# Mutating a minibinder against the small subunit of exodeoxyribonuclease VII

The surface that this binder covers is mostly helical, a stretch of leucines and valines interspersed with polar and charged side chains and broken by a short loop. It belongs to the small subunit of exodeoxyribonuclease VII from Flammeovirgaceae. The binder, 78 residues long, lays two helices against it.

Target sequence: MKEFMGKQKEKISYESALKELEEIQLALEQNEVPVDELSEKVKRANFLLEYCQDLLHKTEEDVNKILNREGK

Starting binder sequence: DDDDDDVDLLKLLAQIILRAAILAIKYALRVINSSSGGDSDTLSAIASALRAARQILNGALNFTKLILKKIKKKKKKQ

The predicted pose of the binder on its target:
Amino acid sequence: MKEFMGKQKEKISYESALKELEEIQLALEQNEVPVDELSEKVKRANFLLEYCQDLLHKTEEDVNKILNREGK
Amino acid sequence: DDDDDDVDLLKLLAQIILRAAILAIKYALRVINSSSGGDSDTLSAIASALRAARQILNGALNFTKLILKKIKKKKKKQ
């Protein structure tokens, strides 16, 4: 189940990850954020940022492969 | 040194870091979605934009980890 659910979250489009990151941003803008809530929001944000980082890495690798072929 | 000031600072830092990361991801997505050409000038611009976005995300990930570490320290002192 974790693998299934984790794959879904990792396959969630950039748009879903961005929407959730923006929701976390708005939640952190409140003046009364308990330390436990801050910790949970930052942990979730970290997961979403790693997801986006992996996607960007793959896209950059694909582009660089094309550039290497064309630059030769 | 004040615990209340530390939490407010961590919250402000998290807001700044997330805003920068969100903008970087949006920029990268705009570049990916708008790229219809396969010529080397377009691809080079895409690669540069993706690299810049990844650098910002790497920094953001490092800072979010530091924020979590500082939160853990405050919980231990309690």

All structures here are computed, and the effect of each mutation is inferred from them rather than measured. Each variant is made from, and compared with, the working design, meaning the best binder so far. Mutations always refer to binder residues.

## Ile32Arg

Due to Ile32Arg, the predicted interaction is undermined. Ile32, in the binder's first helix, only grazes target Thr59, whereas arginine packs against it. Farther along that helix, however, Gln15 loses its packing and hydrogen bond to target Leu28, and Lys11 trades packing on target Val33 for a hydrogen bond to its backbone. These distant changes may outweigh the local gain.

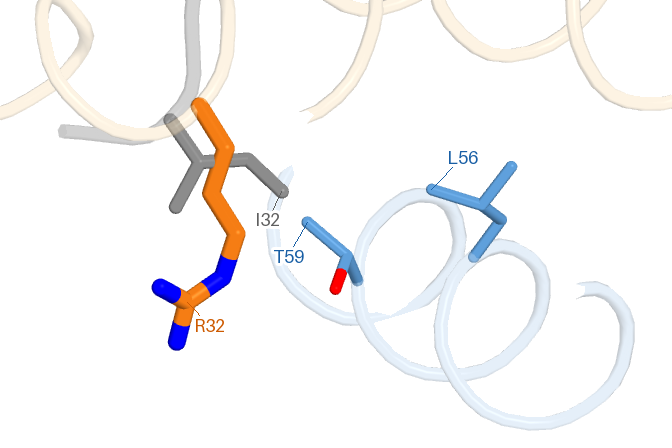
Ile32Arg beside target Leu56 and Thr59, with the old side chain gray, the new one orange and target residues blue. Dashes in these pictures mark polar contacts in a single prediction; the text goes by what most predictions agree on, which may be fewer bonds.

## Leu57Glu

For the Leu57Glu variant, binding to the target probably deteriorates sharply. Leu57, in the second helix, packs against target Cys52, Gln53 and Leu56; with glutamate, the binder cannot be placed with confidence. A likely reason is the cost of stripping water from a carboxylate in a largely nonpolar site.

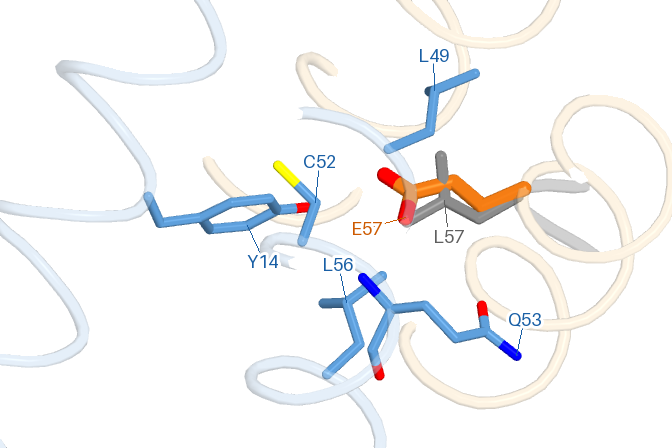
Leu57Glu among target Tyr14, Leu49, Cys52, Gln53 and Leu56.

## Ile32Arg + Leu43Phe + Leu68Tyr

Predicted affinity after these mutations stands far below that of the working design. Arg32 again packs on target Thr59, and Phe43 keeps the leucine's contacts with target Val63, Ile66 and Leu67. Tyr68 retains target Ser39 and Lys43 but loses Val42. The aromatic rings may fit poorly, although their effects cannot be separated from that of Arg32, which is unfavorable alone.

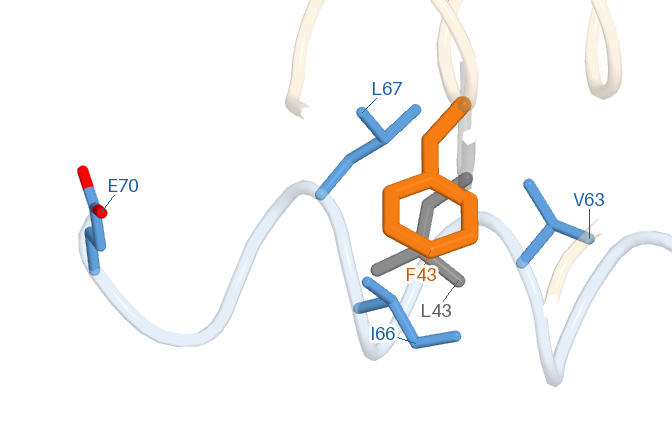
Leu43Phe beside target Val63, Ile66, Leu67 and Glu70.

## Ser34Ala

Due to neither residue making steady contact, one might guess, Ser34Ala leaves the predicted interaction undisturbed. The mutation removes a hydroxyl group from the first helix, at a position where the target offers it no stable partner.

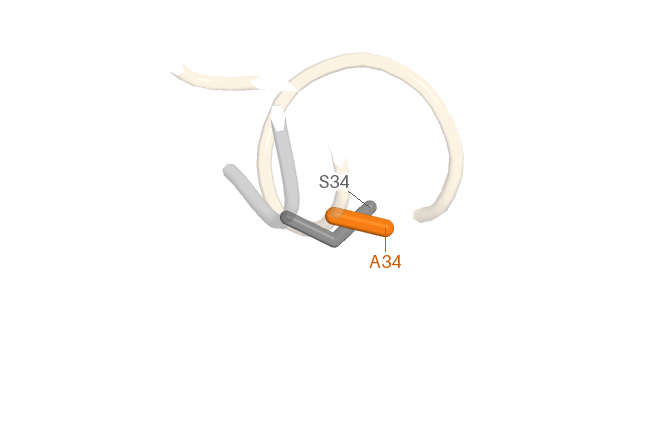
Ser34Ala, with no target residue near enough to draw.

## Leu43Met

For the Leu43Met variant, binding probably persists unchanged. Methionine covers the same target residues as leucine: Val63, Ile66 and Leu67. This hydrophobic patch appears to accept a flexible, unbranched side chain about as readily as a branched one.

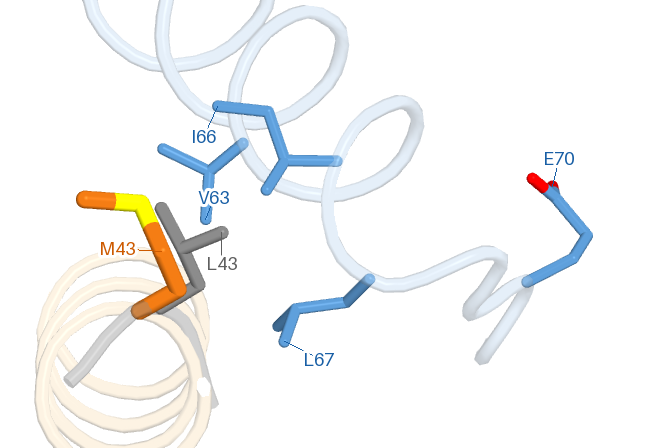
Leu43Met beside target Val63, Ile66, Leu67 and Glu70.

## Ile25Tyr

Predicted affinity after Ile25Tyr stands level with that of the working design. Ile25, in the first helix, packs on target Leu18 and Cys52. Tyrosine keeps both, adds target Tyr14 and Leu56, and hydrogen bonds to the Tyr14 backbone. Meanwhile, binder Ile22 loses contact with target Leu18, so accommodating the ring may cost as much as it yields.

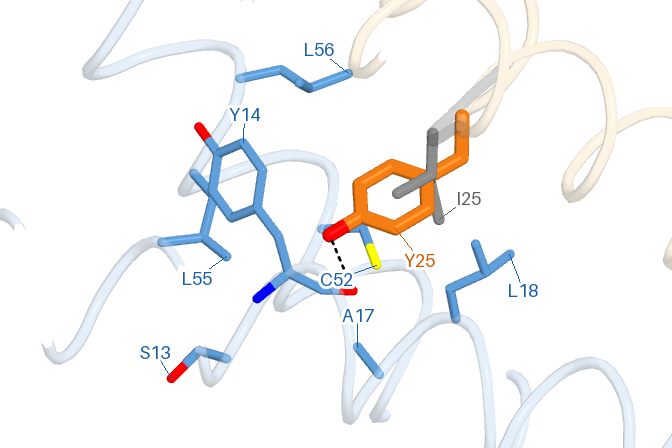
Ile25Tyr among target Ser13, Tyr14, Ala17, Leu18, Cys52, Leu55 and Leu56.

## Ile25Leu

Due to Ile25Leu, the predicted interaction is reinforced. Leucine preserves the packing on target Leu18 and Cys52 and extends it to Tyr14, with which it also makes a backbone hydrogen bond. Binder Leu57 gives up its contact with target Cys52.

Tyrosine also reaches target Tyr14, so that contact alone is an insufficient explanation. Leucine, branching one carbon farther from the backbone than isoleucine, may reach it without the bulk of a ring, and it also favors helices more. Leu25 enters the working design.

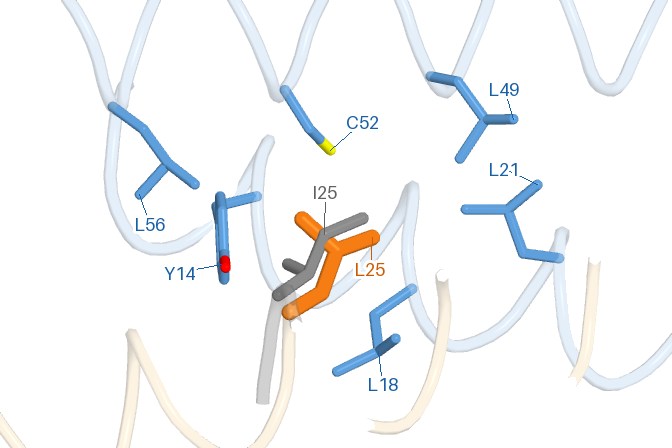
Ile25Leu among target Tyr14, Leu18, Leu21, Leu49, Cys52 and Leu56.

## Asp8Arg + Leu61Ile + Leu68Ile

For this variant, binding probably improves. Position 8, in the first helix, makes no steady contact as either residue. In the second helix, Ile61 keeps target Leu49, Glu50 and Gln53 and replaces packing on Asn46 with a backbone hydrogen bond. Ile68 keeps target Val42 and Lys43 but leaves Ser39.

Elsewhere, binder Arg54 gains a hydrogen bond to target Gln53, while binder Arg19 loses its salt bridge to target Glu29. Replacing aspartate with arginine might suit the acidic surface nearby, but no single mutation can be credited. All three are carried forward.

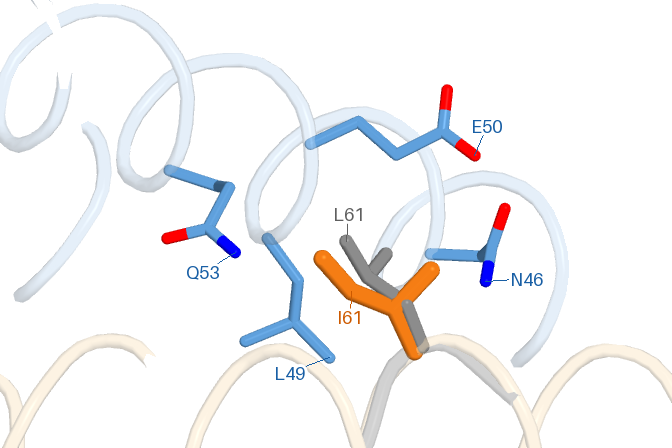
Leu61Ile beside target Asn46, Leu49, Glu50 and Gln53.

## Gln15Tyr + Arg19Ser + Ala47Leu

Predicted affinity after these mutations stands about where it was. Tyr15 extends the glutamine's packing on target Glu29 to Gln25 and Leu28. Ser19 hydrogen bonds to target Gln25, against which arginine had packed. Leu47 rests on target Glu60 and Leu67, which alanine scarcely reached. The added contacts bring no net benefit, although opposing effects could be cancelling.

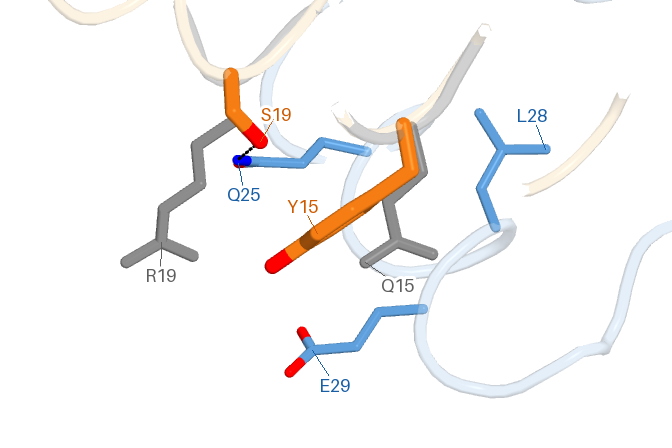
Gln15Tyr and Arg19Ser beside target Gln25, Leu28 and Glu29.

## Ile67Tyr

Due to Ile67Tyr, the interaction is predicted to weaken. Both residues pack on target Val42, so the larger ring finds no new partner. In the other helix, binder Val7 loses target Val35 and binder Lys11 loses its hydrogen bond to target Val33, though polar contacts form elsewhere. The ring may shift how this end of the binder sits.

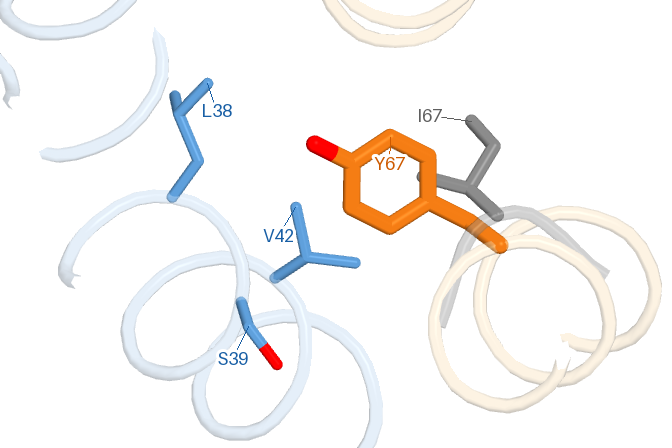
Ile67Tyr beside target Leu38, Ser39 and Val42.

## Arg54Phe + Leu57Met + Ile61Arg

For this variant, binding probably deteriorates greatly. Phe54 still packs on target Gln53 and His57, but lacks the arginine's side-chain hydrogen bonds to them, its salt bridge to Glu60 and its packing on Leu56. Met57 adds target Leu49 to Cys52 and Gln53. Arg61 forms a salt bridge with target Glu50, while binder Lys65 loses its own. Dismantling the polar network at position 54 is a plausible cause, but it is not tested alone.

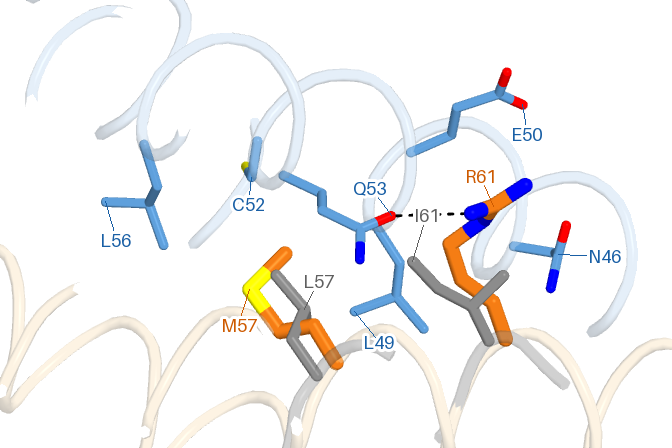
Ile61Arg and Leu57Met beside target Asn46, Leu49, Glu50, Cys52, Gln53 and Leu56.

## Ile32Tyr

Predicted affinity after Ile32Tyr stands level with that of the working design. Ile32 by now packs on target Thr59; tyrosine does likewise and also reaches target Phe4. Binder Arg54 loses some of its hold on target Gln53. Since a large ring is tolerated here, size alone is unlikely to explain the earlier result with arginine.

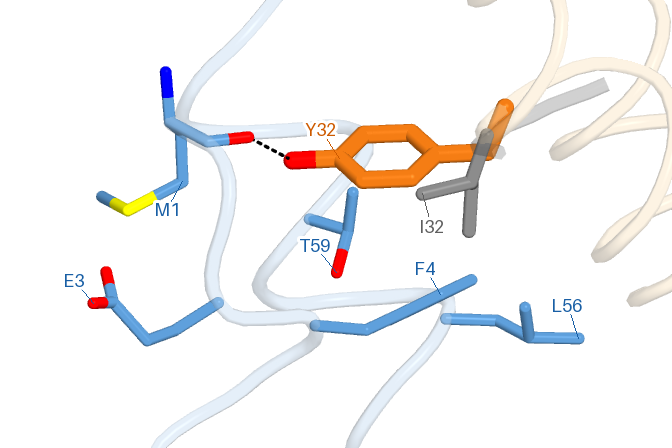
Ile32Tyr near target Met1, Glu3, Phe4, Leu56 and Thr59.

## Lys11Ile + Asn33Ile + Ile61Arg

Due to these mutations, the predicted interaction is severely undermined. Ile11 keeps the packing on target Leu38 but cannot donate the lysine's hydrogen bond to the Val33 backbone. Position 33 of the binder has no steady partner before or after. Arg61 again pairs with target Glu50 and hydrogen bonds to Gln53.

Both variants containing Arg61 fare badly, which suggests that a charge is unwelcome over target Leu49 even with a salt bridge available. Each carries other mutations, however.

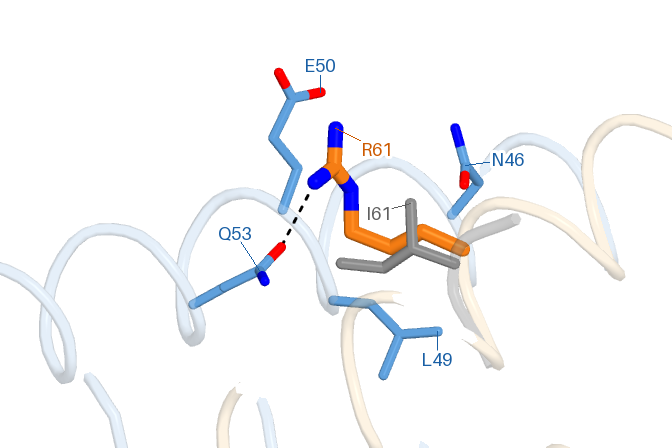
Ile61Arg beside target Asn46, Leu49, Glu50 and Gln53.

## Val7Lys + Leu25His + Lys26Val

For this variant, binding probably falls steeply. No reliable arrangement of the complex emerges, so only the old contacts offer guidance. Val7 packs on target Val35, Leu25 on target Tyr14, Leu18 and Cys52, and Lys26 lies on target Leu18 and pairs with Glu22. The mutations put polar groups at hydrophobic sites and remove a salt bridge, any of which could matter.

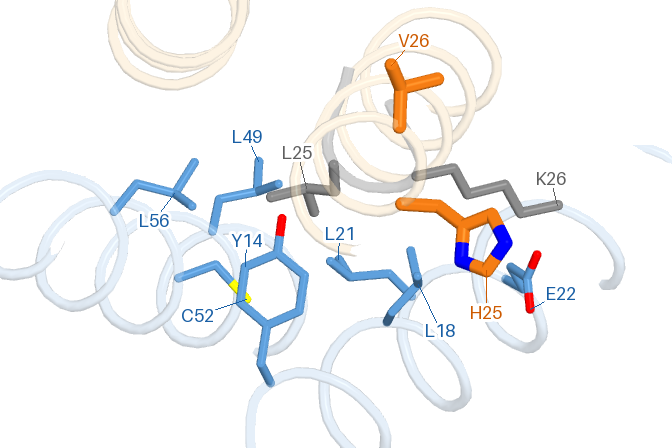
Leu25His and Lys26Val, overlaid on the working design's pose, near target Tyr14, Leu18, Leu21, Glu22, Leu49, Cys52 and Leu56.

## Lys11Gln

Predicted affinity after Lys11Gln stands above that of the working design. Lysine hydrogen bonds to the backbone of target Val33 and packs on Leu38. Glutamine keeps both, adds hydrogen bonds to the backbones of target Leu28 and Asn31, and packs on Leu28 and Glu32. Its neutral amide can both donate and accept hydrogen bonds, which probably suits the exposed backbone around the target's loop.

Nearby, binder Arg8 now forms a salt bridge with target Glu32, and binder Arg19 regains target Glu29. Gln11 is carried forward.

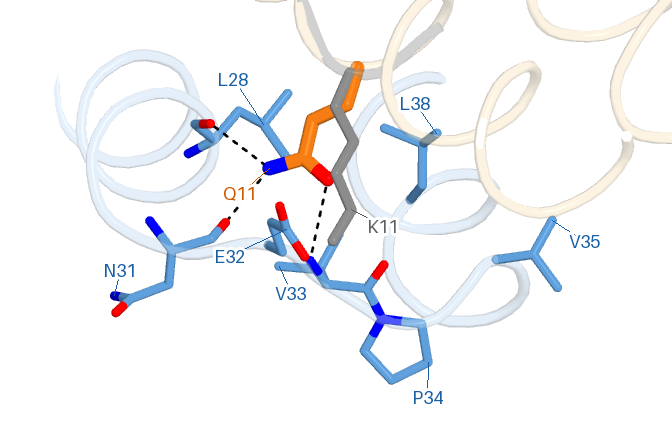
Lys11Gln among target Leu28, Asn31, Glu32, Val33, Pro34, Val35 and Leu38.

## Leu9Ala

Due to Leu9Ala, the predicted interaction is neither strengthened nor weakened. Neither side chain steadily touches the target. Binder Gln15 loses its hydrogen bond to target Gln25, apparently at little cost.

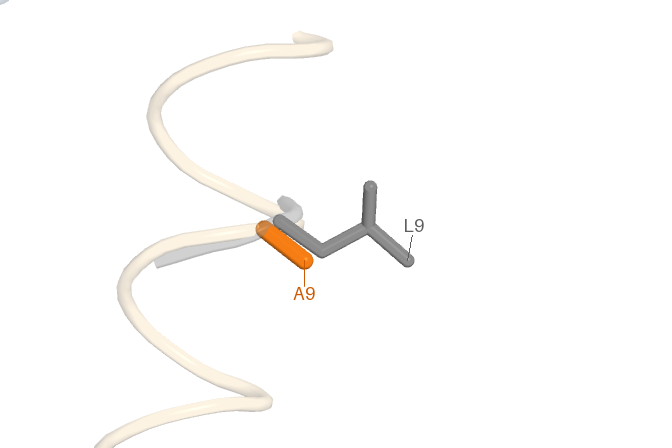
Leu9Ala, with no target residue close enough to show.

## Val7Ala + Ala28Gly + Asn33Lys

For this variant, binding probably deteriorates markedly. Ala7 still touches target Val35, but Gly28 largely loses the alanine's packing on target Leu56. Lys33 forms a salt bridge with target Glu15, which asparagine only brushed. At the target's loop, binder Arg8 lets go of Glu32 and binder Gln11 of Asn31. Reduced hydrophobic bulk and glycine's tendency to loosen helices may both contribute.

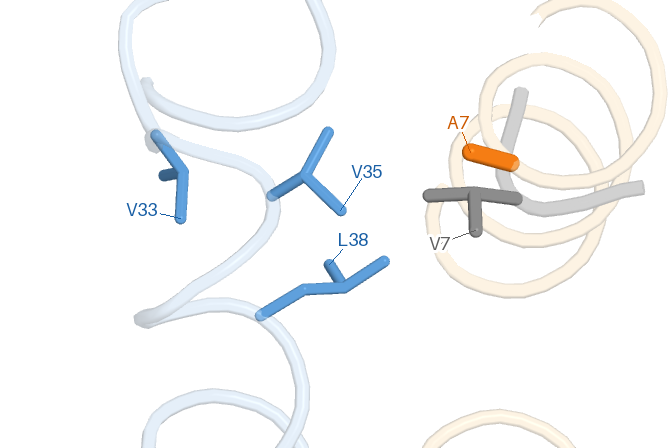
Val7Ala beside target Val33, Val35 and Leu38.

## Gln15Ile + Leu29Lys + Gly38Ala

Predicted affinity after these mutations stands level with that of the working design. Ile15 exchanges a hydrogen bond to target Gln25 for packing, and keeps Leu28 and Glu29. Lys29 gives up the leucine's packing on target Tyr14 but forms a salt bridge with Glu15. In the binder's loop, Gly38 grazes target Glu70, and alanine makes no steady contact. The exchanges appear roughly to balance.

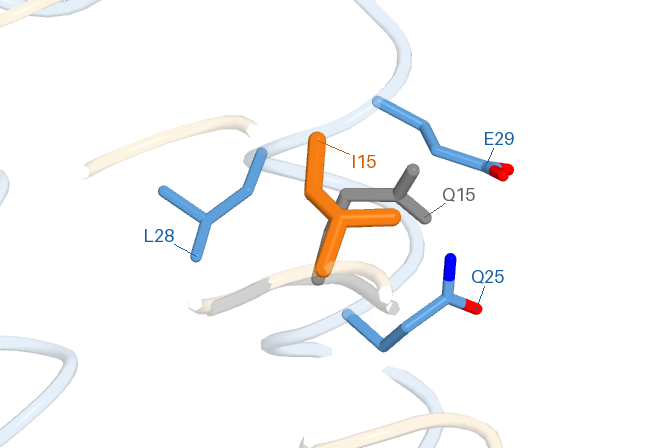
Gln15Ile beside target Gln25, Leu28 and Glu29.

## Gln15Val + Leu29Lys + Ile71Leu

Due to these mutations, the interaction is not expected to change appreciably. Val15 packs on target Gln25, Leu28 and Glu29, and Lys29 again trades target Tyr14 for a salt bridge with Glu15. Leu71 adds target Val35 to Leu38 and Ser39, while binder Lys75 comes close to the like charge of target Lys43. Position 15 seems permissive, although it is never changed alone.

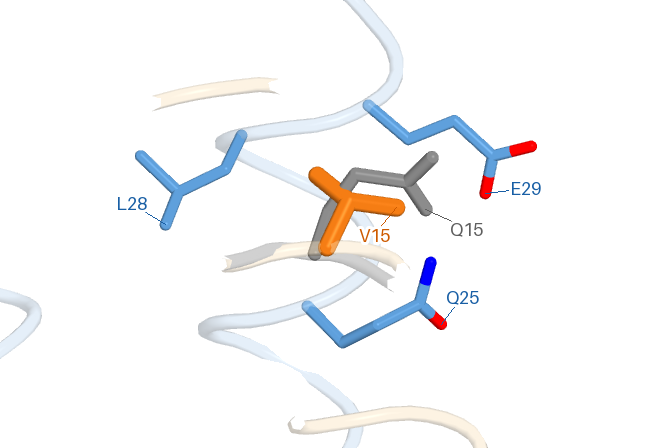
Gln15Val beside target Gln25, Leu28 and Glu29.

## The final design

The best design overall carries Asp8Arg + Lys11Gln + Ile25Leu + Leu61Ile + Leu68Ile. Its interface is modelled with confidence, and it is predicted to bind far better than the starting design.

Final binder sequence: DDDDDDVRLLQLLAQIILRAAILALKYALRVINSSSGGDSDTLSAIASALRAARQILNGAINFTKLIIKKIKKKKKKQ

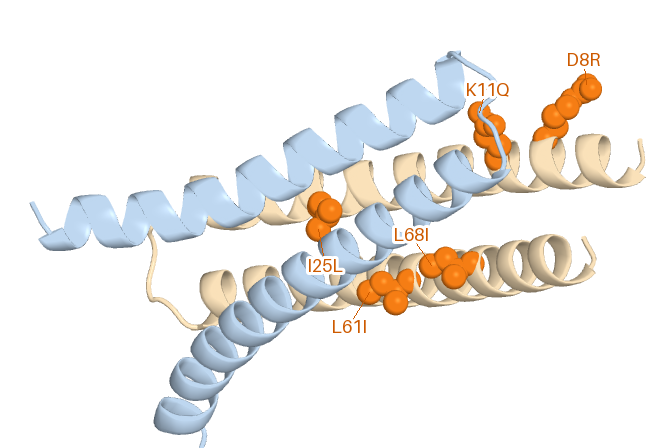
The whole final complex, with the target pale blue, the binder pale orange and the mutated side chains as orange spheres.

## What this target wants from a binder

The predictions favor aliphatic side chains along the center of the interface. Binder position 25 does best with leucine, against target Tyr14, Leu18 and Cys52, and position 57 is well served by leucine against target Leu49, Cys52 and Gln53. Isoleucines at 61, 67 and 68 continue the strip from target Leu49 to Val42, while leucine or methionine at 43 covers target Val63, Ile66 and Leu67.

Polar groups are favored where they have well-placed partners. The clearest case is glutamine at binder position 11, against the backbone of the target's loop. The final model also pairs binder Arg8 with target Glu32, binder Lys26 with target Glu22, and binder Arg54 with target Gln53, His57 and Glu60, though none of these is tested alone.

The predictions argue against glutamate at binder position 57, arginine at 32 and tyrosine at 67. Less certainly, because other mutations accompany them, they disfavor arginine at 61, histidine at 25, glycine at 28, tyrosine at 68 and the loss of Arg54. Positions 9 and 34 accept alanine, and 15 and 29 appear adaptable. Added bulk or a new salt bridge is no assurance of better predicted binding; the models favor side chains that fit while leaving their neighbors' contacts largely in place.